The target is a nuclear transport factor 2 family protein from Sphingopyxis sp. MSC1_008. The site is a partly helical surface with neighbouring loops, and the binder is a helical miniprotein of 84 residues. All structures and binding effects here are predictions drawn from modelled interfaces, not measurements.

Target sequence: MISPARAPARADPNPCGANMSLSSSSTQEEINAHYRAALTAYTDAFTARDPEAILKLFAPGASLEDPVGSGRFVNGIDALRPYFIRACGRDIKMRIDGHISCSKGDAACAPIRVDVDGSVIHAISVARFDQEGLIIRYEAYWGPGDLEGPDPSIGRPI

Starting binder: GELKKKLFEAFKAVAKSEIKEIRELEKPGPNEEVESEIRRMAAYYAKDLFNYGKYVAKKKEKLSPSDIIDLLKLAYYEAYKELA

Predicted starting complex, target first:
Amino acid sequence: MISPARAPARADPNPCGANMSLSSSSTQEEINAHYRAALTAYTDAFTARDPEAILKLFAPGASLEDPVGSGRFVNGIDALRPYFIRACGRDIKMRIDGHISCSKGDAACAPIRVDVDGSVIHAISVARFDQEGLIIRYEAYWGPGDLEGPDPSIGRPI
Amino acid sequence: GELKKKLFEAFKAVAKSEIKEIRELEKPGPNEEVESEIRRMAAYYAKDLFNYGKYVAKKKEKLSPSDIIDLLKLAYYEAYKELA
């Protein structure tokens, strides 16, 4: 086994207050585990209808597009907070619906099933992470062909 | 209580975001009244916020539907005043 201790130079010395974050010394295995945990926490927090738990997963300058192709971006924590609060007002359950794939870079993606107000959305979501392991970009890929039941966007702009 | 305060702040955060969004898409006329603007905004997002309030209220503290509506109205009014 090749020791990770042979990759020195970029370790952060005692980052105060950076709980549950990645560091420059994190292994690929640790990074992948973090990404998978983050995507699972995202769907769990939505199902618990806990907008602050969702928000904690995001970097302050993060952006979200859902669905991709709408051209409507939710940018930054000040916009993400009300977006997640509104979503948590829906009868919503969300779960990972397959394998979470992690890139060699900074991305993880997964099929996600969303049950919302009696309808079902089958999305592929892609999250990109910053160096601390917070989501900096979240993209949900789905369109009209991936929706079962009535369009749940009534009373909510897309 | 503490739950009421948290719910009010959540409602106000959404109300402020909604006000900014509507002002970006359609600027109020020079004579548009505060009440008109609040009513328009509340109709746009009110269902989702009311349901969120009911969900939160059922878990720990029993807020009546009337209490939730009052909090929502106050949050929109205060959000509007803060952004005026």

Each mutant is made from, and compared with, the best design so far, called the template. Edits always refer to binder residues.

How does p.Ala13Leu alter the interaction with the target? It is predicted to enhance it. On the binder's first helix, Ala13 only grazes target Arg81, Pro82 and Ile85, whereas leucine packs against Arg81 and Pro82. The longer reach plausibly helps here, although binder Ala10 loses target Ile85. The edit joins the template.

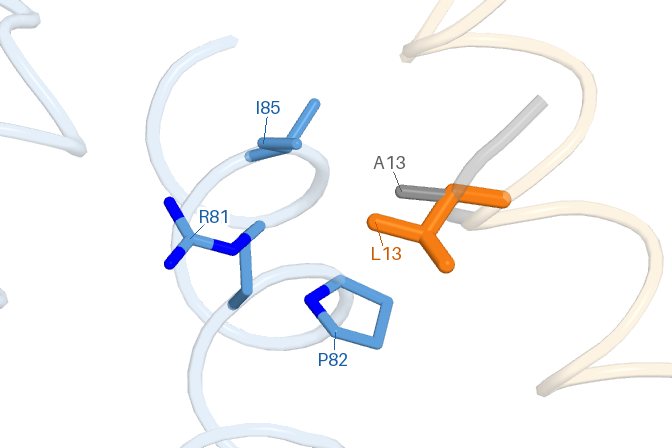
Position 13 with p.Ala13Leu beside target Arg81, Pro82 and Ile85, with the old side chain gray, the new one orange and target residues blue. In every panel, a dashed line is a polar contact in that particular model; a bond that most other predictions lack is treated as absent in the text.

Can p.Tyr45Phe be made without losing binding? Yes, predicted binding holds about steady. On the second helix, tyrosine rests against target Arg156 and Pro157, and phenylalanine against Arg86 and Pro157. The ring seems sufficient in this setting, but with no gain the template keeps tyrosine.

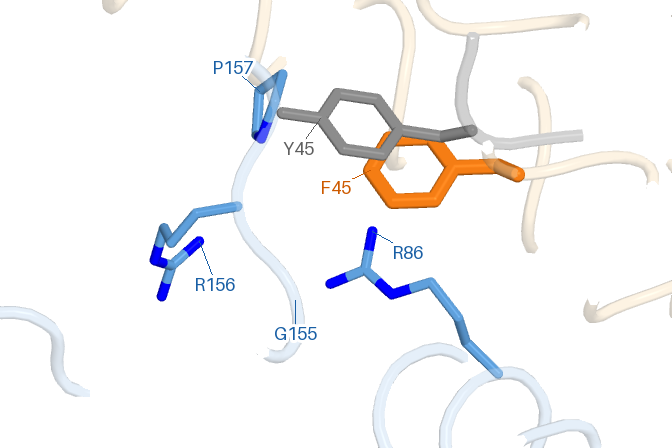
The p.Tyr45Phe edit with target Arg86, Gly155, Arg156 and Pro157.

After p.Lys6Glu and p.Tyr55Phe, does the binder bind more or less avidly? More avidly, the model suggests, and both edits are kept. Position 6 has no lasting target contact either way. Phe55, on the second helix, gives up tyrosine's hydrogen bond to the backbone of target Ala48 but still packs on Ala48 and Arg49. That bond appears dispensable, though neither edit can be credited alone.

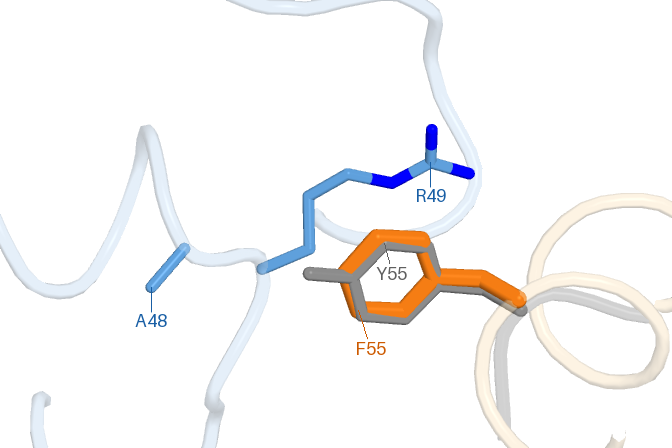
The p.Tyr55Phe edit with target Ala48 and Arg49.

Does the p.Met41Val mutant hold the target more tightly? In the prediction, yes, and it becomes the template. Neither side chain at this second-helix position touches the target consistently, and binder Glu18 loses a salt bridge to target Arg86, so the contacts leave the gain unexplained.

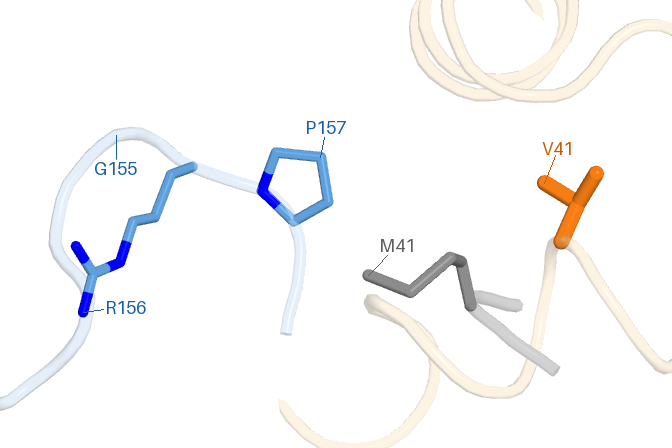
The p.Met41Val edit with target Gly155, Arg156 and Pro157.

Is the mutant with p.Tyr44Trp and p.Asp48Lys a stronger or weaker binder than the template? It is predicted to be far weaker and is discarded. Tryptophan spreads tyrosine's contact with target Pro157 to Gly155 and Arg156. Binder Asp48 only brushes target Arg86, Gly89 and Arg90, while lysine presses on Gly89 and Arg90, bringing positive charges together. Repulsion is a likely cause, but the bulkier ring may contribute.

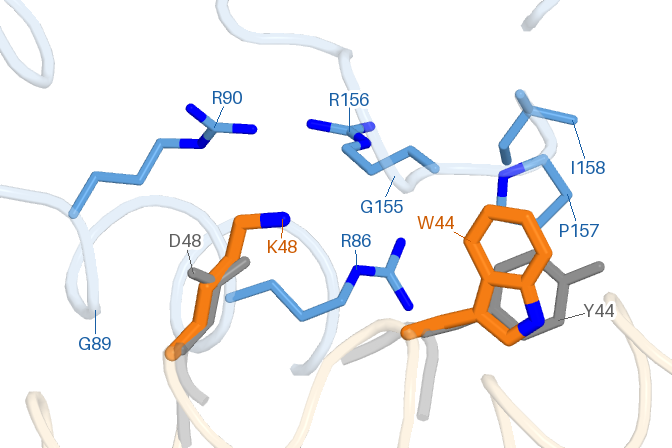
The p.Tyr44Trp and p.Asp48Lys edits with target Arg86, Gly89, Arg90 and Gly155 to Ile158.

Do p.Leu13Ala and p.Tyr52Leu leave affinity intact? No, computed affinity drops, and the template stands. Ala13 keeps target Arg81 but lets go of Pro82. Tyr52, on the second helix, spans target Pro51, Ile85 and Cys88, whereas leucine reaches only Cys88. Both edits shrink nonpolar contact, so either could be responsible.

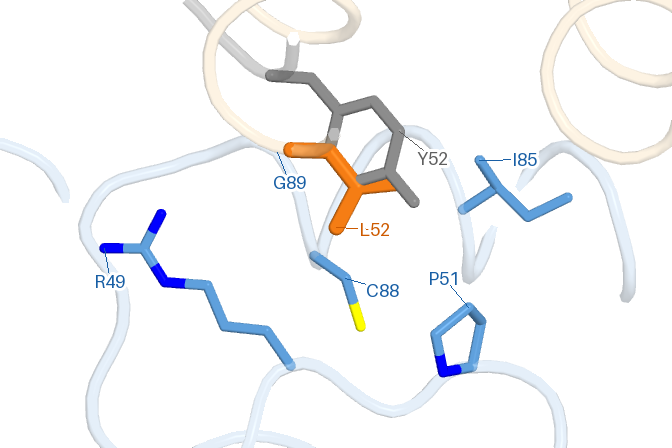
The p.Tyr52Leu edit with target Arg49, Pro51, Ile85, Cys88 and Gly89.

How do p.Asn51Gly and p.Val56Leu alter the interaction? The modelled interaction is enhanced, and both are carried forward. Binder Asn51 packs on target Gly89, while glycine merely skims Arg49 and Gly89. Position 56 makes no stable target contact before or after. Binder Val14 and Asp48 gain packing on target Arg86, although Glu21 loses its salt bridge there. Removing a side chain may let the helices settle differently, but the edits are not tested apart.

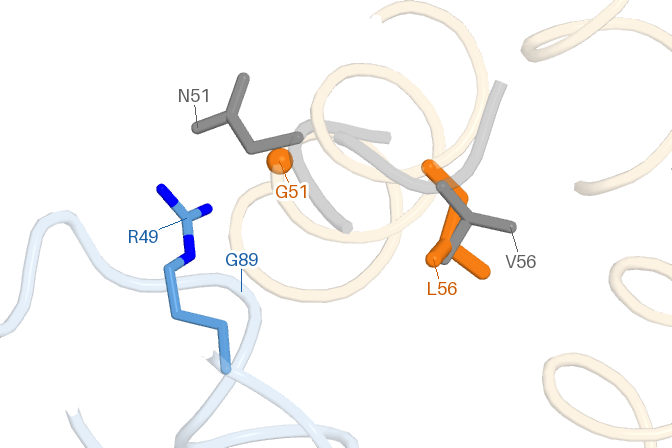
The p.Asn51Gly and p.Val56Leu edits with target Arg49 and Gly89.

Can p.Val14Pro be made without losing binding? No, predicted binding falls sharply, so valine stays. Val14 nestles against target Pro82, Ile85 and Arg86, and proline holds none of them. The binder shifts, with Leu13, Ser17 and Phe55 also losing contacts. Proline lacks the backbone hydrogen a helix needs, so it probably distorts the first helix as well as emptying this spot.

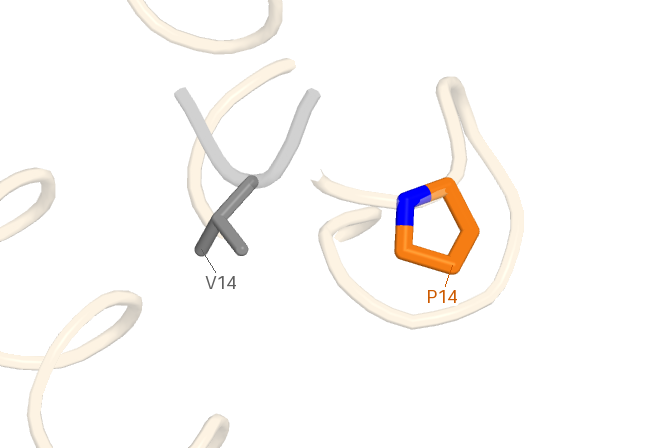
The p.Val14Pro edit, with the template laid onto the mutant's pose and no target residue near enough to draw.

After p.Tyr44Asn, does the binder bind more or less avidly? Less avidly, by prediction, and the template is unchanged. Tyr44 lies against target Pro157, while asparagine scarcely reaches Ile158, and binder Phe55 loses target Ala48. Giving up a ring's packing on proline plausibly costs something in this template.

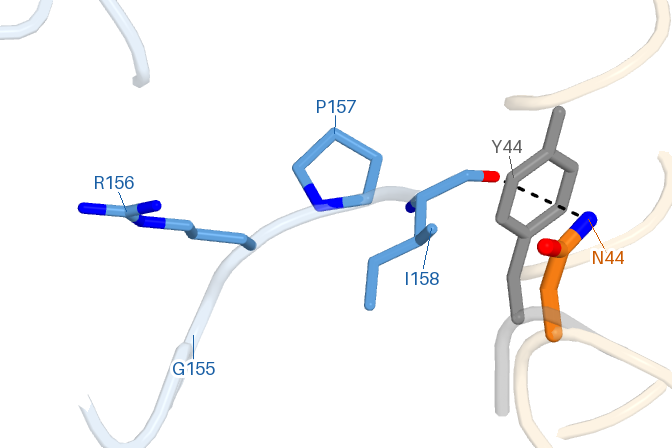
The p.Tyr44Asn edit with target Gly155, Arg156, Pro157 and Ile158.

Does the mutant with p.Tyr45Phe and p.Phe55Asn hold on more tightly? No, its modelled grip loosens, and it is set aside. Phe45 keeps target Arg86 and finds Pro157, but loses tyrosine's packing and backbone hydrogen bond at Gly155. Asn55 trades packing on target Ala48 and Arg49 for hydrogen bonds to Arg49 and the Cys88 backbone. Since p.Tyr45Phe was neutral earlier, the lost ring at 55 is the likelier cause, though the template has changed since.

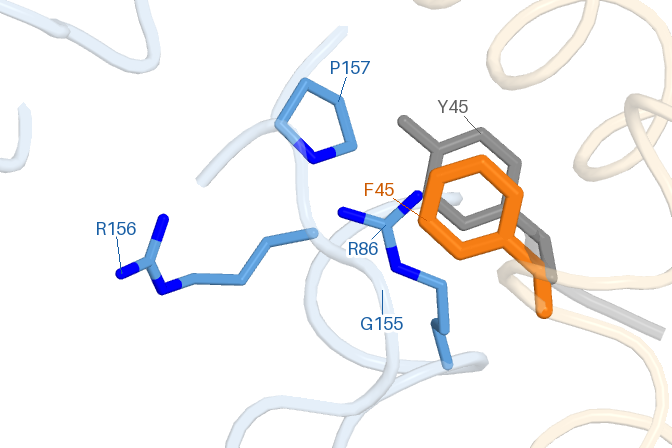
The p.Tyr45Phe edit with target Arg86, Gly155, Arg156 and Pro157.

Is the p.Leu13Met mutant stronger or weaker than the template? Neither; it is predicted to bind about equally, and leucine stays. Here leucine packs on target Arg81, and methionine on both Arg81 and Pro82. This edge of the site seems to accept either nonpolar chain.

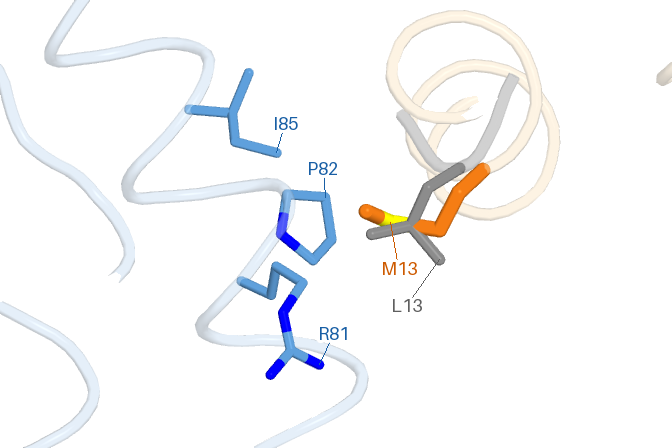
The p.Leu13Met edit with target Arg81, Pro82 and Ile85.

Do p.Val14Gly and p.Phe55Leu leave affinity intact? No, predicted affinity drops steeply, and neither is kept. The template packs Val14 on target Pro82, Ile85 and Arg86, and Phe55 on Ala48 and Arg49, but the mutant cannot be placed reliably, so its contacts are unknown. Glycine removes valine's side chain and favors helices poorly, which could explain the loss, though Leu55 may share the blame.

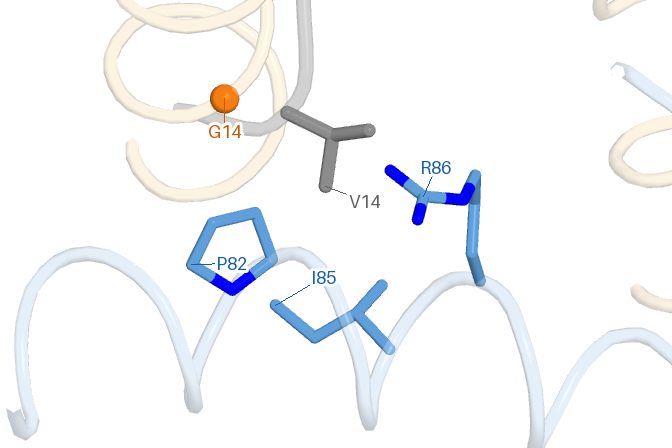
The p.Val14Gly edit with target Pro82, Ile85 and Arg86, the mutant laid onto the template's pose.

How do p.Ser17Ala and p.Tyr44Asn alter the interaction? They are predicted to enhance it, and both enter the template. Alanine, like serine, packs on target Pro82, while Asn44 gives up Pro157 and only brushes Arg86. Binder Ala10 gains target Ile85 and binder Asp48 forms a salt bridge with Arg86, although binder Lys47 nears the like-charged Arg90. Because p.Tyr44Asn alone was unfavorable on this template, the nonpolar, helix-friendly Ala17 probably drives the gain, alone or through the pairing.

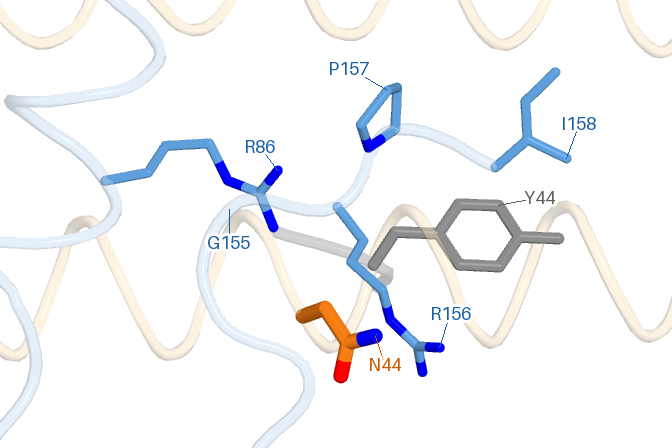
The p.Tyr44Asn edit with target Arg86 and Gly155 to Ile158.

Can p.Glu21Val, p.Pro28Arg and p.Pro65Asp be made without losing binding? Yes, binding is expected to improve, and all three are adopted. On the first helix, Glu21 packs on target Ile158 and valine on Pro157, while binder Val41 and Tyr45 pick up Ile158 and Pro157 respectively. Positions 28 and 65 have no steady target contact either way. Valine may suit this nonpolar loop, but replacing the prolines could also help the binder's helices.

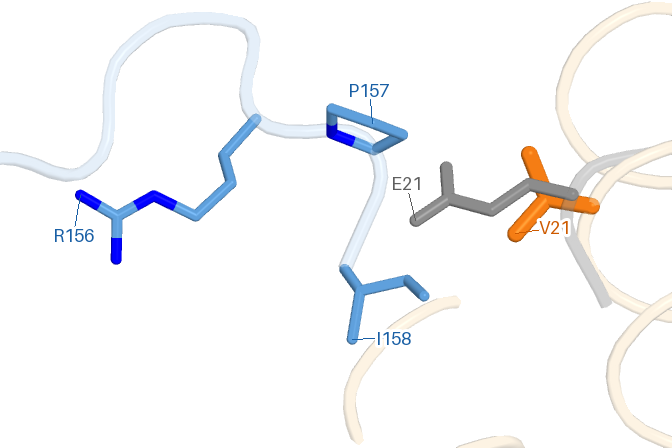
The p.Glu21Val edit with target Arg156, Pro157 and Ile158.

After p.Leu13Ala and p.Asn44Lys, does the binder bind more or less avidly? Apparently neither; predicted binding is about unchanged, as is the template. Ala13 loses target Pro82 but keeps Arg81. Where Asn44 grazed target Arg86, lysine hydrogen-bonds to the Ile158 backbone, and binder Tyr45 bonds to that of Pro157. These bonds may offset the lost packing, or Leu13 may now matter less.

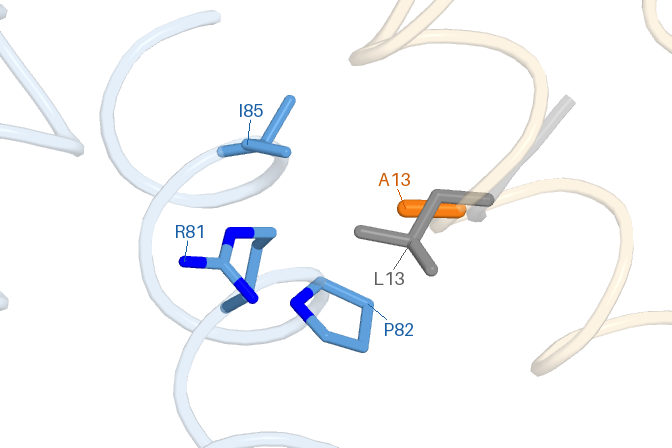
The p.Leu13Ala edit with target Arg81, Pro82 and Ile85.

Does the mutant with p.Tyr45Phe and p.Gly51Pro hold on more tightly? No, its predicted grip is far looser, and it is dropped. Tyr45 hydrogen-bonds to target Arg86 and packs on Arg86 and Pro157, whereas phenylalanine hardly meets Arg86, which binder Val14 also loses. Proline, like glycine, only skims target Arg49 and Gly89. Given the earlier tolerance of Phe45, proline straining the second helix is a likely cause, though the hydroxyl may matter more now.

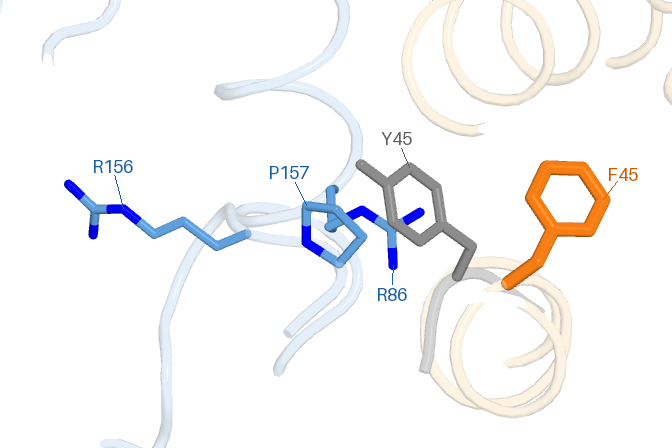
The p.Tyr45Phe edit with target Arg86, Arg156 and Pro157.

Is the mutant with p.Val14Trp and p.Val41Phe stronger or weaker than the template? Far weaker, in the prediction, so both valines stay. Val14 fits against target Pro82, Ile85 and Arg86, and Val41 against Ile158, but the mutant finds no trustworthy placement. Either large ring may overfill the space a valine occupies.

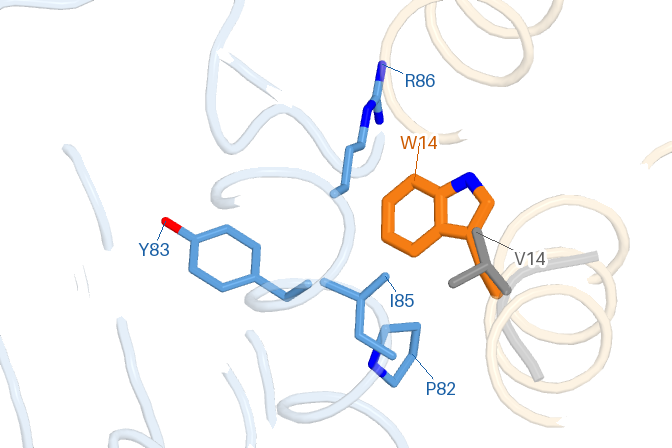
The p.Val14Trp edit with target Pro82, Tyr83, Ile85 and Arg86.

Do p.Leu13Ala and p.Tyr52Phe leave affinity intact? Yes, computed affinity is essentially intact, and the template is retained. Ala13 again keeps only target Arg81, while Phe52 preserves tyrosine's packing on target Pro51, Ile85 and Cys88. The weaker mutant pairing Ala13 with Leu52 suggests, albeit on another template, that the ring at 52 matters more than its hydroxyl.

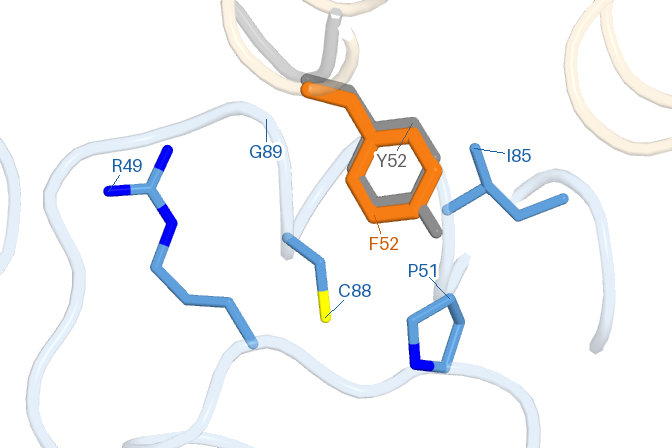
The p.Tyr52Phe edit with target Arg49, Pro51, Ile85, Cys88 and Gly89.

The best design is the template completed by p.Glu21Val, p.Pro28Arg and p.Pro65Asp. It also carries p.Lys6Glu, p.Ala13Leu, p.Ser17Ala, p.Met41Val, p.Tyr44Asn, p.Asn51Gly, p.Tyr55Phe and p.Val56Leu. It is predicted to bind far better than the starting binder, with a confidently modelled interface.

Final binder: GELKKELFEAFKLVAKAEIKVIRELEKRGPNEEVESEIRRVAANYAKDLFGYGKFLAKKKEKLSDSDIIDLLKLAYYEAYKELA

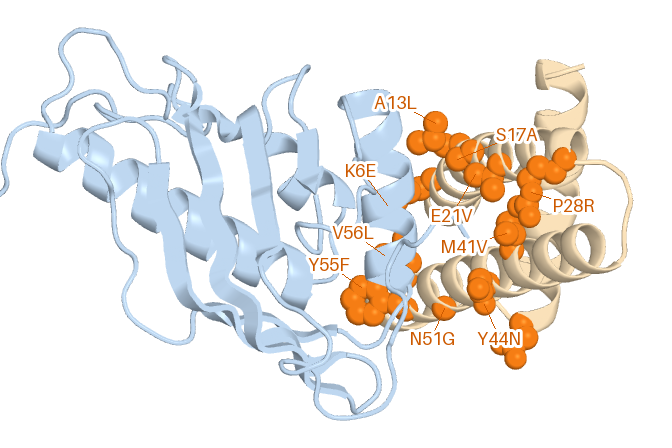
The whole final complex, with the target pale blue, the binder pale orange and side chains that differ from the start as orange spheres.

The predictions favor a compact nonpolar face against target Pro82, Ile85 and Arg86, centred on binder Val14 and flanked by Ala10 and Ala17. Leucine or methionine suits position 13 beside target Arg81, though alanine is tolerated in some combinations. On the second helix, they favor aromatic rings at 52, over target Pro51, Ile85 and Cys88, and at 55, against target Arg49. Binder Tyr45 and the acidic Asp48 engage target Arg86, while Val21 and Val41 meet the loop at target Pro157 and Ile158.

The changes to avoid are proline at binder positions 14 or 51, glycine at 14, bulky rings at 14 or 41, loss of the rings at 52 or 55, and a positive charge at 48 near target Arg90. Of these, only proline at 14 is tested alone, so the other cautions are inferred from combined edits.